Designing a nanobody against a DUF3768 domain-containing protein

An arginine, long and positively charged, begins a short, otherwise hydrophobic strand on the target, a DUF3768 domain-containing protein from Pseudomonadota. That strand, the loop before it and neighbouring helices form the site considered here. Every complex described is a computed model, and every binding outcome is a prediction drawn from such models, not a measurement.

Target sequence: MTSETTTLIAELNDLFRTTFLTGRVLMTEGVLVLPDHVQTLIVEGVQTFDAFGADNDPFGEHDFGAVTVEGHTVFWKIDYYAPDMIHGSEDPSNPAVTRRVLTIMLAREH

Starting nanobody: EVQLLESGGGEVQPGGSLRLSCAASGFTFSSYGMSWYRQAPGKQREWVSTIFPSGLTLYAESVKGRFTISRDNAKNTLYLQMSSLRAEDTAVYYCAKPKGKYLVIGADVDGLNYWGQGTLVTVKP

Computed backbone of the complex, before any changes:
Amino acid sequence: MTSETTTLIAELNDLFRTTFLTGRVLMTEGVLVLPDHVQTLIVEGVQTFDAFGADNDPFGEHDFGAVTVEGHTVFWKIDYYAPDMIHGSEDPSNPAVTRRVLTIMLAREH
Amino acid sequence: EVQLLESGGGEVQPGGSLRLSCAASGFTFSSYGMSWYRQAPGKQREWVSTIFPSGLTLYAESVKGRFTISRDNAKNTLYLQMSSLRAEDTAVYYCAKPKGKYLVIGADVDGLNYWGQGTLVTVKP
């Protein structure tokens, strides 16, 4: 994978994570039972996340992170599927053959 | 059995307003997030807005500031208040309920939602 390809993947993932428009977002029951204001802070924390580094983002794709909100550790993760939603995408840098799923979950649910 | 029945569609002039309703039955309405989607002729169904079980709301950028999603848990009813309507808002509008205890936002390509039959909104010149 080239440096340009990785940068494009990260840009596509950032667009998706910050807007929720270019893929499917799943929020687990563990998140949905938390208090209203905590859920608001979780959504905001995921959408504004920028703390990528070598420990949590070794390939530079911006496809995983963690936020802590009022003592709750929440993971978010983007997975790349082919259009059949069964197999992995053949090229995550190409939106035409990729279906992105962002899952927002408690750390203990991963 | 899950039933979702949309109503309130019709013809409206540009800049006009409509309020859509979705009467829900067959599940504990207050426990689920609910969404509106729309499908213009010849286009794929697109996400419009979601309201969380908590009451948190999210909107597609194209409708933000013009549409308001709300719910009345006592009446098992989801609403979409549409204002400042434009020609590009012409579509069949669908109420959606996730099949499981999760929230689904954005494209629904794998059947994770139950759907109503839709209500037509036409914005005319």

Residues are numbered sequentially along each chain, not by an antibody scheme. At the start, the binder's CDR3 runs along the target strand, with L103 and I105 forming backbone hydrogen bonds to target M27 and V25. CDR2 meets the helical part of the site, and framework W47 rests on target L21. Each trial mutates the working design, meaning the best so far, and is compared with it.

1. In CDR3, K101 lies against target E29, a helix residue. What does K101Y do? It is predicted to weaken binding, so lysine stays. The variant cannot be placed reliably on the target, leaving its contacts unknown. A positive side chain plausibly suits the neighbouring glutamate better than a neutral ring does.

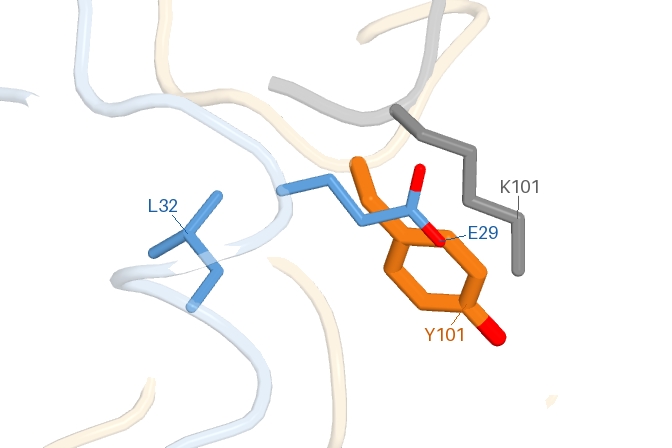
K101Y is shown near target E29 and L32, with the old side chain gray, the new one orange and target residues blue. The close-ups each come from a single predicted structure, whose polar contacts are dashed; the text goes by what most predictions agree on, which may be fewer bonds.

2. CDR3 residue Y102 only grazes target L26, M27 and L32, while the binder's N113 has no lasting contact. How do Y102H and N113L fare together? Predicted affinity is much higher, and both mutations enter the working design. H102 settles against target L26, M27 and T28. Binder A107 and D108 gain backbone hydrogen bonds with target R24, and L56 reaches target Q39, although V104 loses target R24 and V109 loses target M85. The smaller ring may let CDR3 sit closer along the strand, but neither mutation is tested alone.

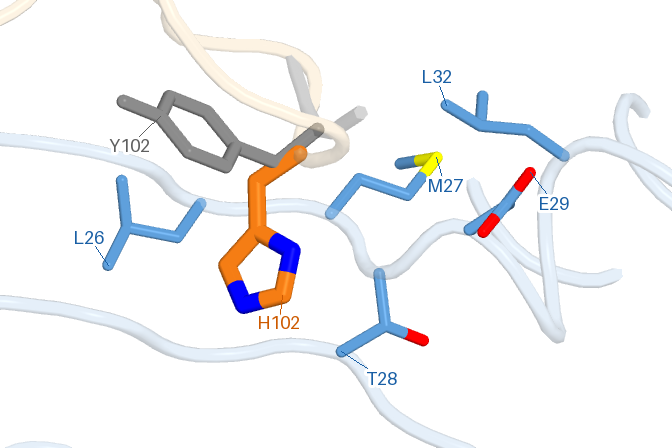
Y102H is shown with target L26, M27, T28, E29 and L32.

3. S54 in CDR2 touches D36 on a target helix. What follows from S54D? The mutation is expected to reduce affinity sharply, and serine is kept. No dependable arrangement of the complex emerges. The likely cause is repulsion, since the mutation would put one negative carboxylate beside another.

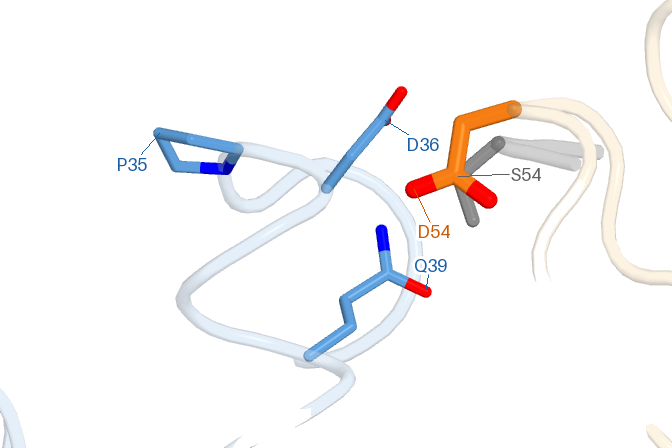
S54D is overlaid on the earlier pose beside target P35, D36 and Q39.

4. L58, also in CDR2, contacts target F20 and V43. How does L58Y compare? It is a far poorer predicted binder, so leucine remains. The model is too uncertain to show new contacts. Tyrosine's rigid ring and polar hydroxyl may fit badly in this hydrophobic space between the target's loop and helix.

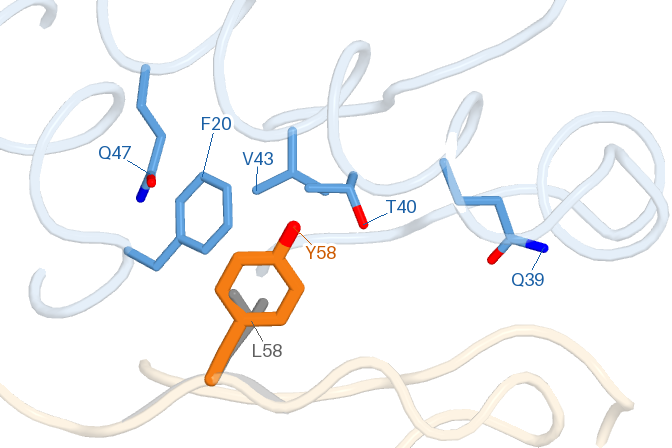
L58Y is overlaid on the earlier pose among target F20, Q39, T40, V43 and Q47.

5. F52 in CDR2 sits against the hydrophobic target residues M27, L32 and V43. What is the effect of F52R? It is predicted to strengthen binding greatly and joins the working design. R52 keeps contact with target L32 and forms a hydrogen bond to target Q39. Nearby, binder S54 now hydrogen-bonds to target D36, L56 shifts from target T40 to D36, and L58 draws away from target F20. Arginine probably suits this border between nonpolar and polar surface because its carbon stem can cover the leucine while its tip reaches the glutamine.

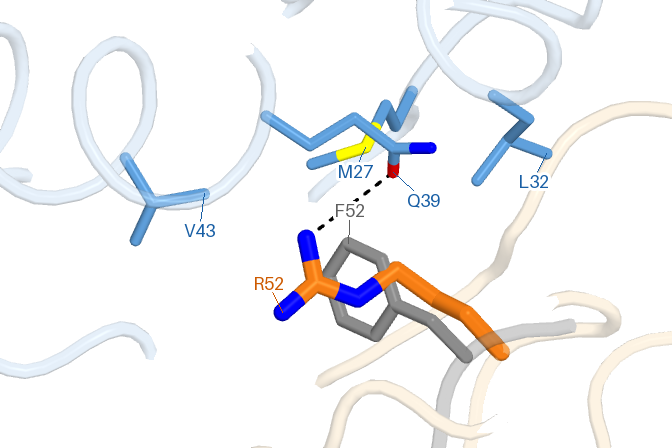
F52R is shown with target M27, L32, Q39 and V43.

6. In the working design, CDR3 residue I105 holds target V25 through a backbone hydrogen bond. What happens with I105F? The mutation is expected to enhance affinity and is carried forward. F105 preserves the bond and lays its side chain against target F20 and V25. Binder W47 also reaches target F20. H102 trades target M27 for contact with L26 and a hydrogen bond to the E29 backbone, while binder V104 loses target L26. The broad aromatic ring seems to fill out a hydrophobic cluster around the target's phenylalanine.

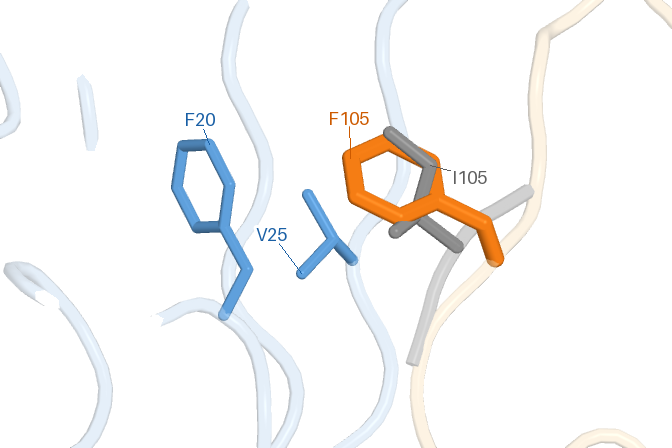
I105F is shown beside target F20 and V25.

7. A107 in CDR3 rests on target G23 and pairs its backbone with those of target G23 and R24. What does A107D do? It is predicted to be neutral, so alanine stays. D107 touches target T22 and G23 and hydrogen-bonds to the G23 backbone, but no longer to R24. Binder V104 gains target L26 and D108 gains target M85, while W47 loses target F20. These gains and losses may simply cancel.

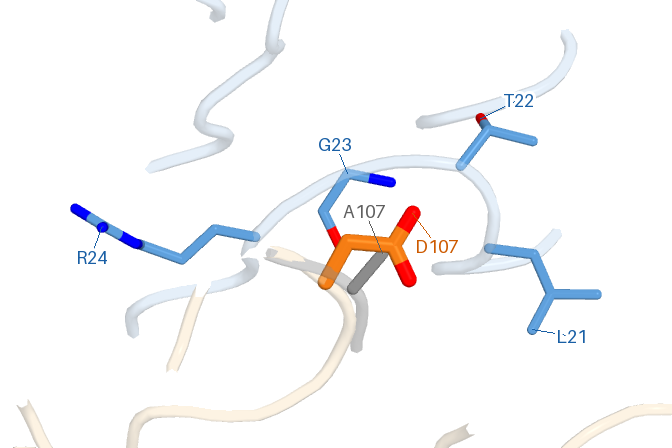
A107D is shown with target L21, T22, G23 and R24.

8. L112, late in CDR3, leans on target R24. How does L112W fare? Predicted affinity is about the same, and the working design keeps leucine. W112 meets the same arginine, with no other change in contacts. The extra ring surface apparently finds nothing more to cover.

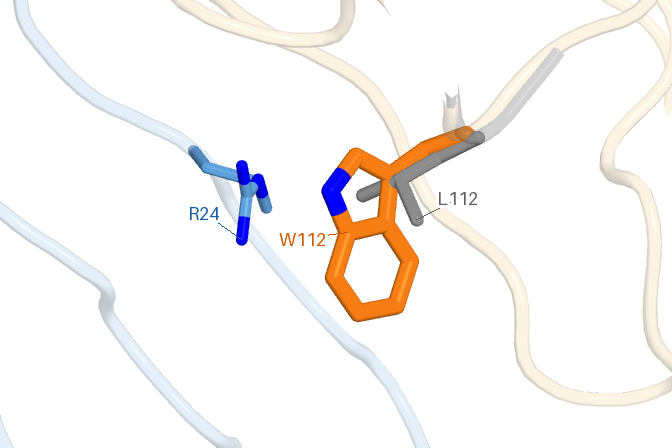
L112W is shown next to target R24.

9. L56 in CDR2 lies against target D36 and Q39, and binder L112 against target R24. What comes of combining L56Y and L112E? The pair is predicted to be strongly deleterious and is dropped. Y56 moves along the helix to target T40 and V43, E112 forms a salt bridge with target R24, and binder R52 adds packing against target M27 and Q39. These favorable-looking contacts do not explain the result, and neither mutation can be blamed separately.

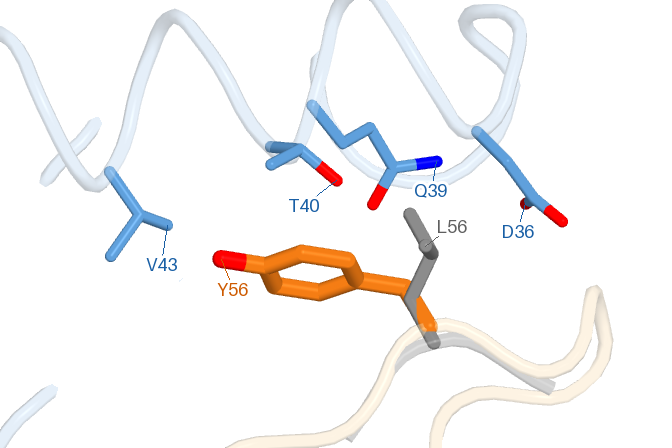
L56Y is shown with target D36, Q39, T40 and V43.

10. In CDR3, V104 now contacts target R24, which binder D110 only brushes. What do V104I and D110I do together? They give a much poorer predicted binder, and neither is kept. I104 makes just a glancing contact with target F20, I110 finds no consistent partner, and binder W47 loses target F20. The loop may have shifted, perhaps because a hydrophobic residue replaces a water-friendly aspartate, but the two effects cannot be separated.

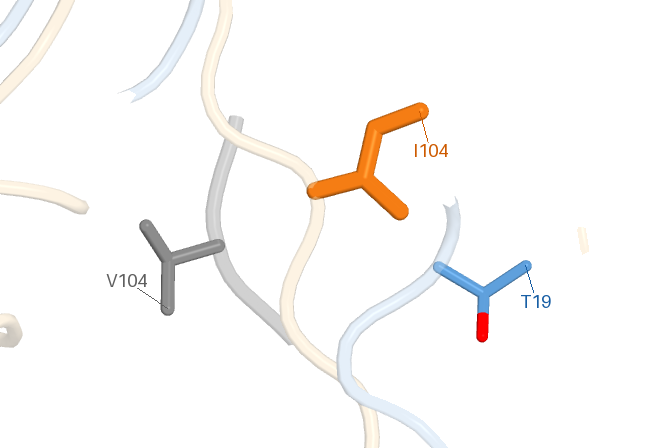
V104I is shown near target T19, with the old binder overlaid on the new pose.

11. Binder V104 touches target R24, while A107 bonds to the backbone of target G23 and R24. How does V104W with A107Y compare? Predicted affinity is far lower, leaving the working design unchanged. The variant has no trustworthy modelled position. One or both large rings might crowd the close approach between the backbones, though this trial alone cannot say which.

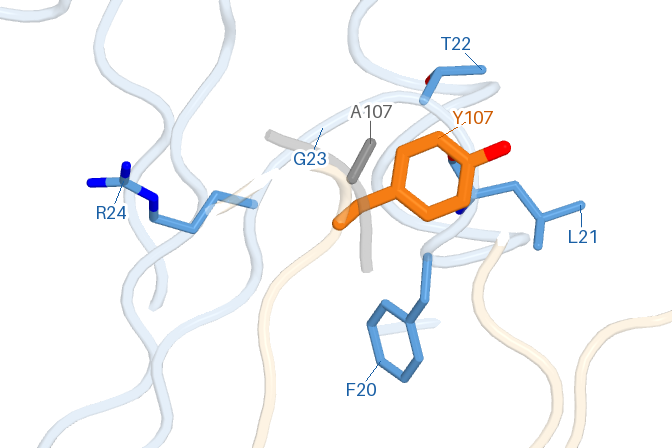
A107Y is overlaid on the earlier pose beside target F20, L21, T22, G23 and R24.

12. Binder F105 covers target F20 and V25, and A107 sits on target G23. What results from F105L with A107D? The combination is predicted to weaken binding severely and is set aside. Its contacts cannot be read with confidence. Because A107D alone is neutral in trial 7, suspicion falls on F105L, by itself or in this pairing. Leucine may be the wrong shape for the space the ring occupies.

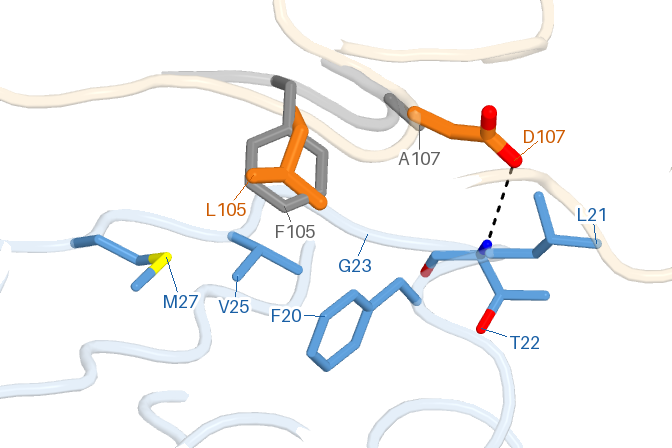
F105L and A107D are shown with target F20, L21, T22, G23, V25 and M27.

13. Binder S54 hydrogen-bonds to target D36, and L103 nestles against target M27 and L32. What happens with S54A and L103Q? They are expected to reduce affinity greatly, and both are discarded. A54 still touches target D36 and bonds to it through the backbone, while binder L56 slips from target D36 to T40. Q103 keeps its backbone bond to target M27 and its contact with L32, but loses the packing against M27. A polar amide on this hydrophobic patch is a plausible cost, as is the missing serine hydroxyl.

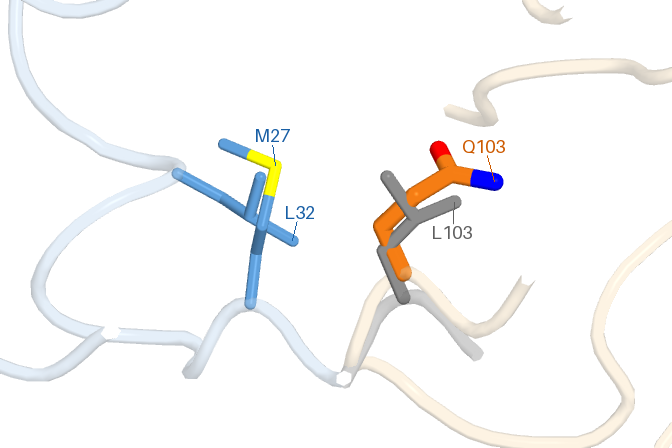
L103Q is shown beside target M27 and L32.

14. L58 in CDR2 now only skims target F20 and V43, and G106 in CDR3 lightly meets target F20 and G23. How do L58W and G106F fare? This variant is a far poorer predicted binder and is not adopted. Modelling gives no reliable complex. There may be too little room for large rings near target F20, or CDR3 may need glycine's backbone freedom.

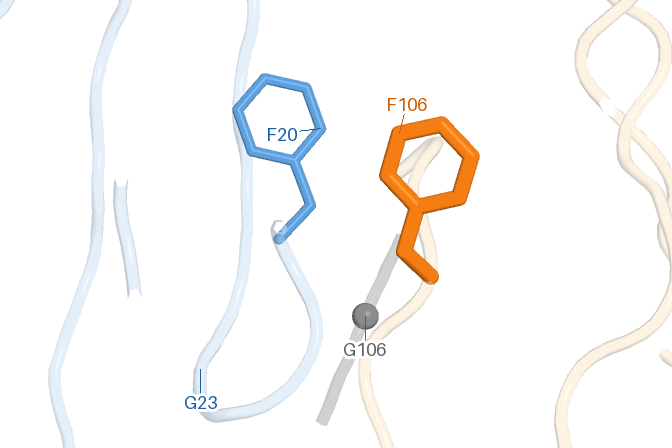
G106F is shown near target F20 and G23.

15. The ring of binder F105 lies against target F20 and V25. What does F105V do? Predicted affinity is lower, so phenylalanine stays. V105 retains both contacts and the backbone bond to target V25. However, binder H102 returns to target M27, giving up L26 and the E29 backbone bond, and binder V104 loses target R24. As with isoleucine and leucine, an aliphatic side chain seems to seat this part of CDR3 less well than the ring does.

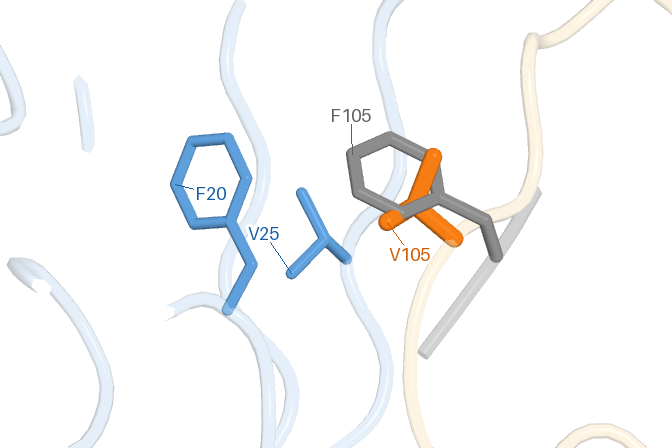
F105V is shown with target F20 and V25.

16. Binder V104 rests against R24 on the target strand. What is the effect of V104W alone? It is predicted to be neutral, and valine is retained. W104 spans target R24 and L26, but binder L103 loses its packing against target M27, and D108 loses a salt bridge with target R99. The added contact may offset those losses. This points to A107Y, alone or in combination, as the likely problem in trial 11.

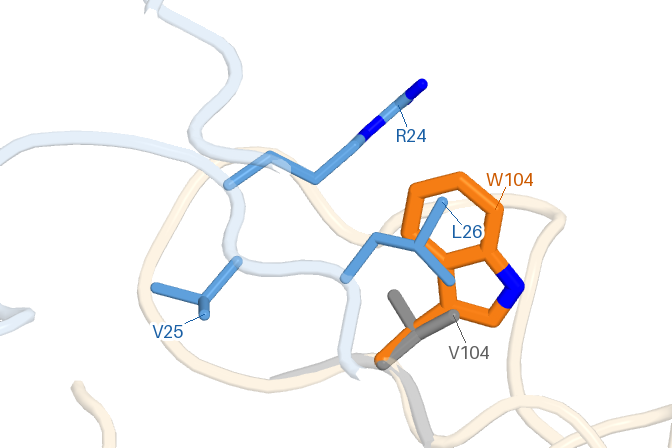
V104W is shown alongside target R24, V25 and L26.

17. Binder L112 contacts target R24. How does L112Q compare? Predicted affinity is essentially unchanged, and leucine stays. Q112 lies against the same arginine. Since leucine, tryptophan and glutamine fare alike, this contact probably depends little on the size or polarity of an uncharged side chain.

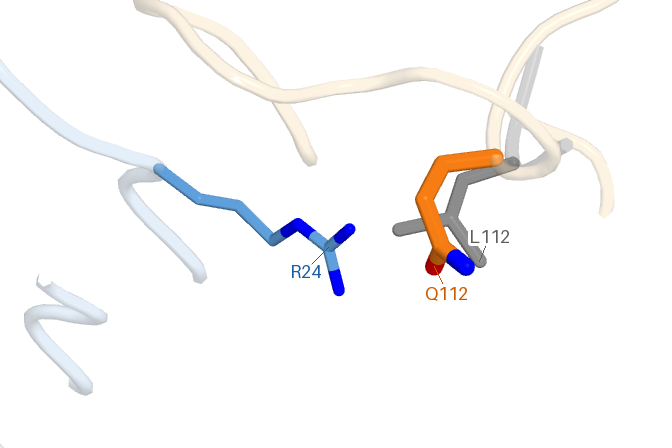
L112Q is shown beside target R24.

The best design overall is the one reached in trial 6. It carries F52R, Y102H, I105F and N113L, has a confidently modelled interface, and is a far better predicted binder than the starting nanobody.

Final sequence: EVQLLESGGGEVQPGGSLRLSCAASGFTFSSYGMSWYRQAPGKQREWVSTIRPSGLTLYAESVKGRFTISRDNAKNTLYLQMSSLRAEDTAVYYCAKPKGKHLVFGADVDGLLYWGQGTLVTVKP

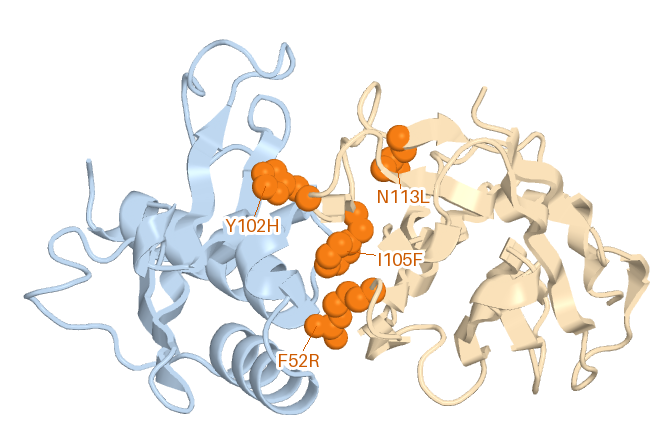
The whole final complex is shown with the target pale blue, the binder pale orange and the side chains that differ from the start as orange spheres.

Against this target, the predictions favor a CDR3 that pairs its backbone with the target from G23 to M27, through binder positions 103, 105 and 107. Along that stretch they favor an aromatic F105 against target F20 and V25, supported by framework W47, and probably a hydrophobic L103 against target M27 and L32. Lysine is preferred to tyrosine at binder position 101, beside target E29. H102, tested only together with N113L, contacts target L26, T28 and E29, and binder D108 supplies a salt bridge to target R99.

On the helical side, the predictions favor hydrogen-bonding side chains in CDR2: a long R52 reaching target Q39 and a small, uncharged S54 at target D36, with L56 lying against both. Binder position 112 tolerates the uncharged replacements tried, and V104W and A107D are each tolerated alone, without predicted gain. The predictions disfavor a negative charge facing target D36, an aliphatic residue at binder position 105 and large rings at 58. Rings at binder positions 56, 106 and 107, glutamine at 103 and the V104I and D110I pair also warrant caution, although that evidence comes only from combined mutations.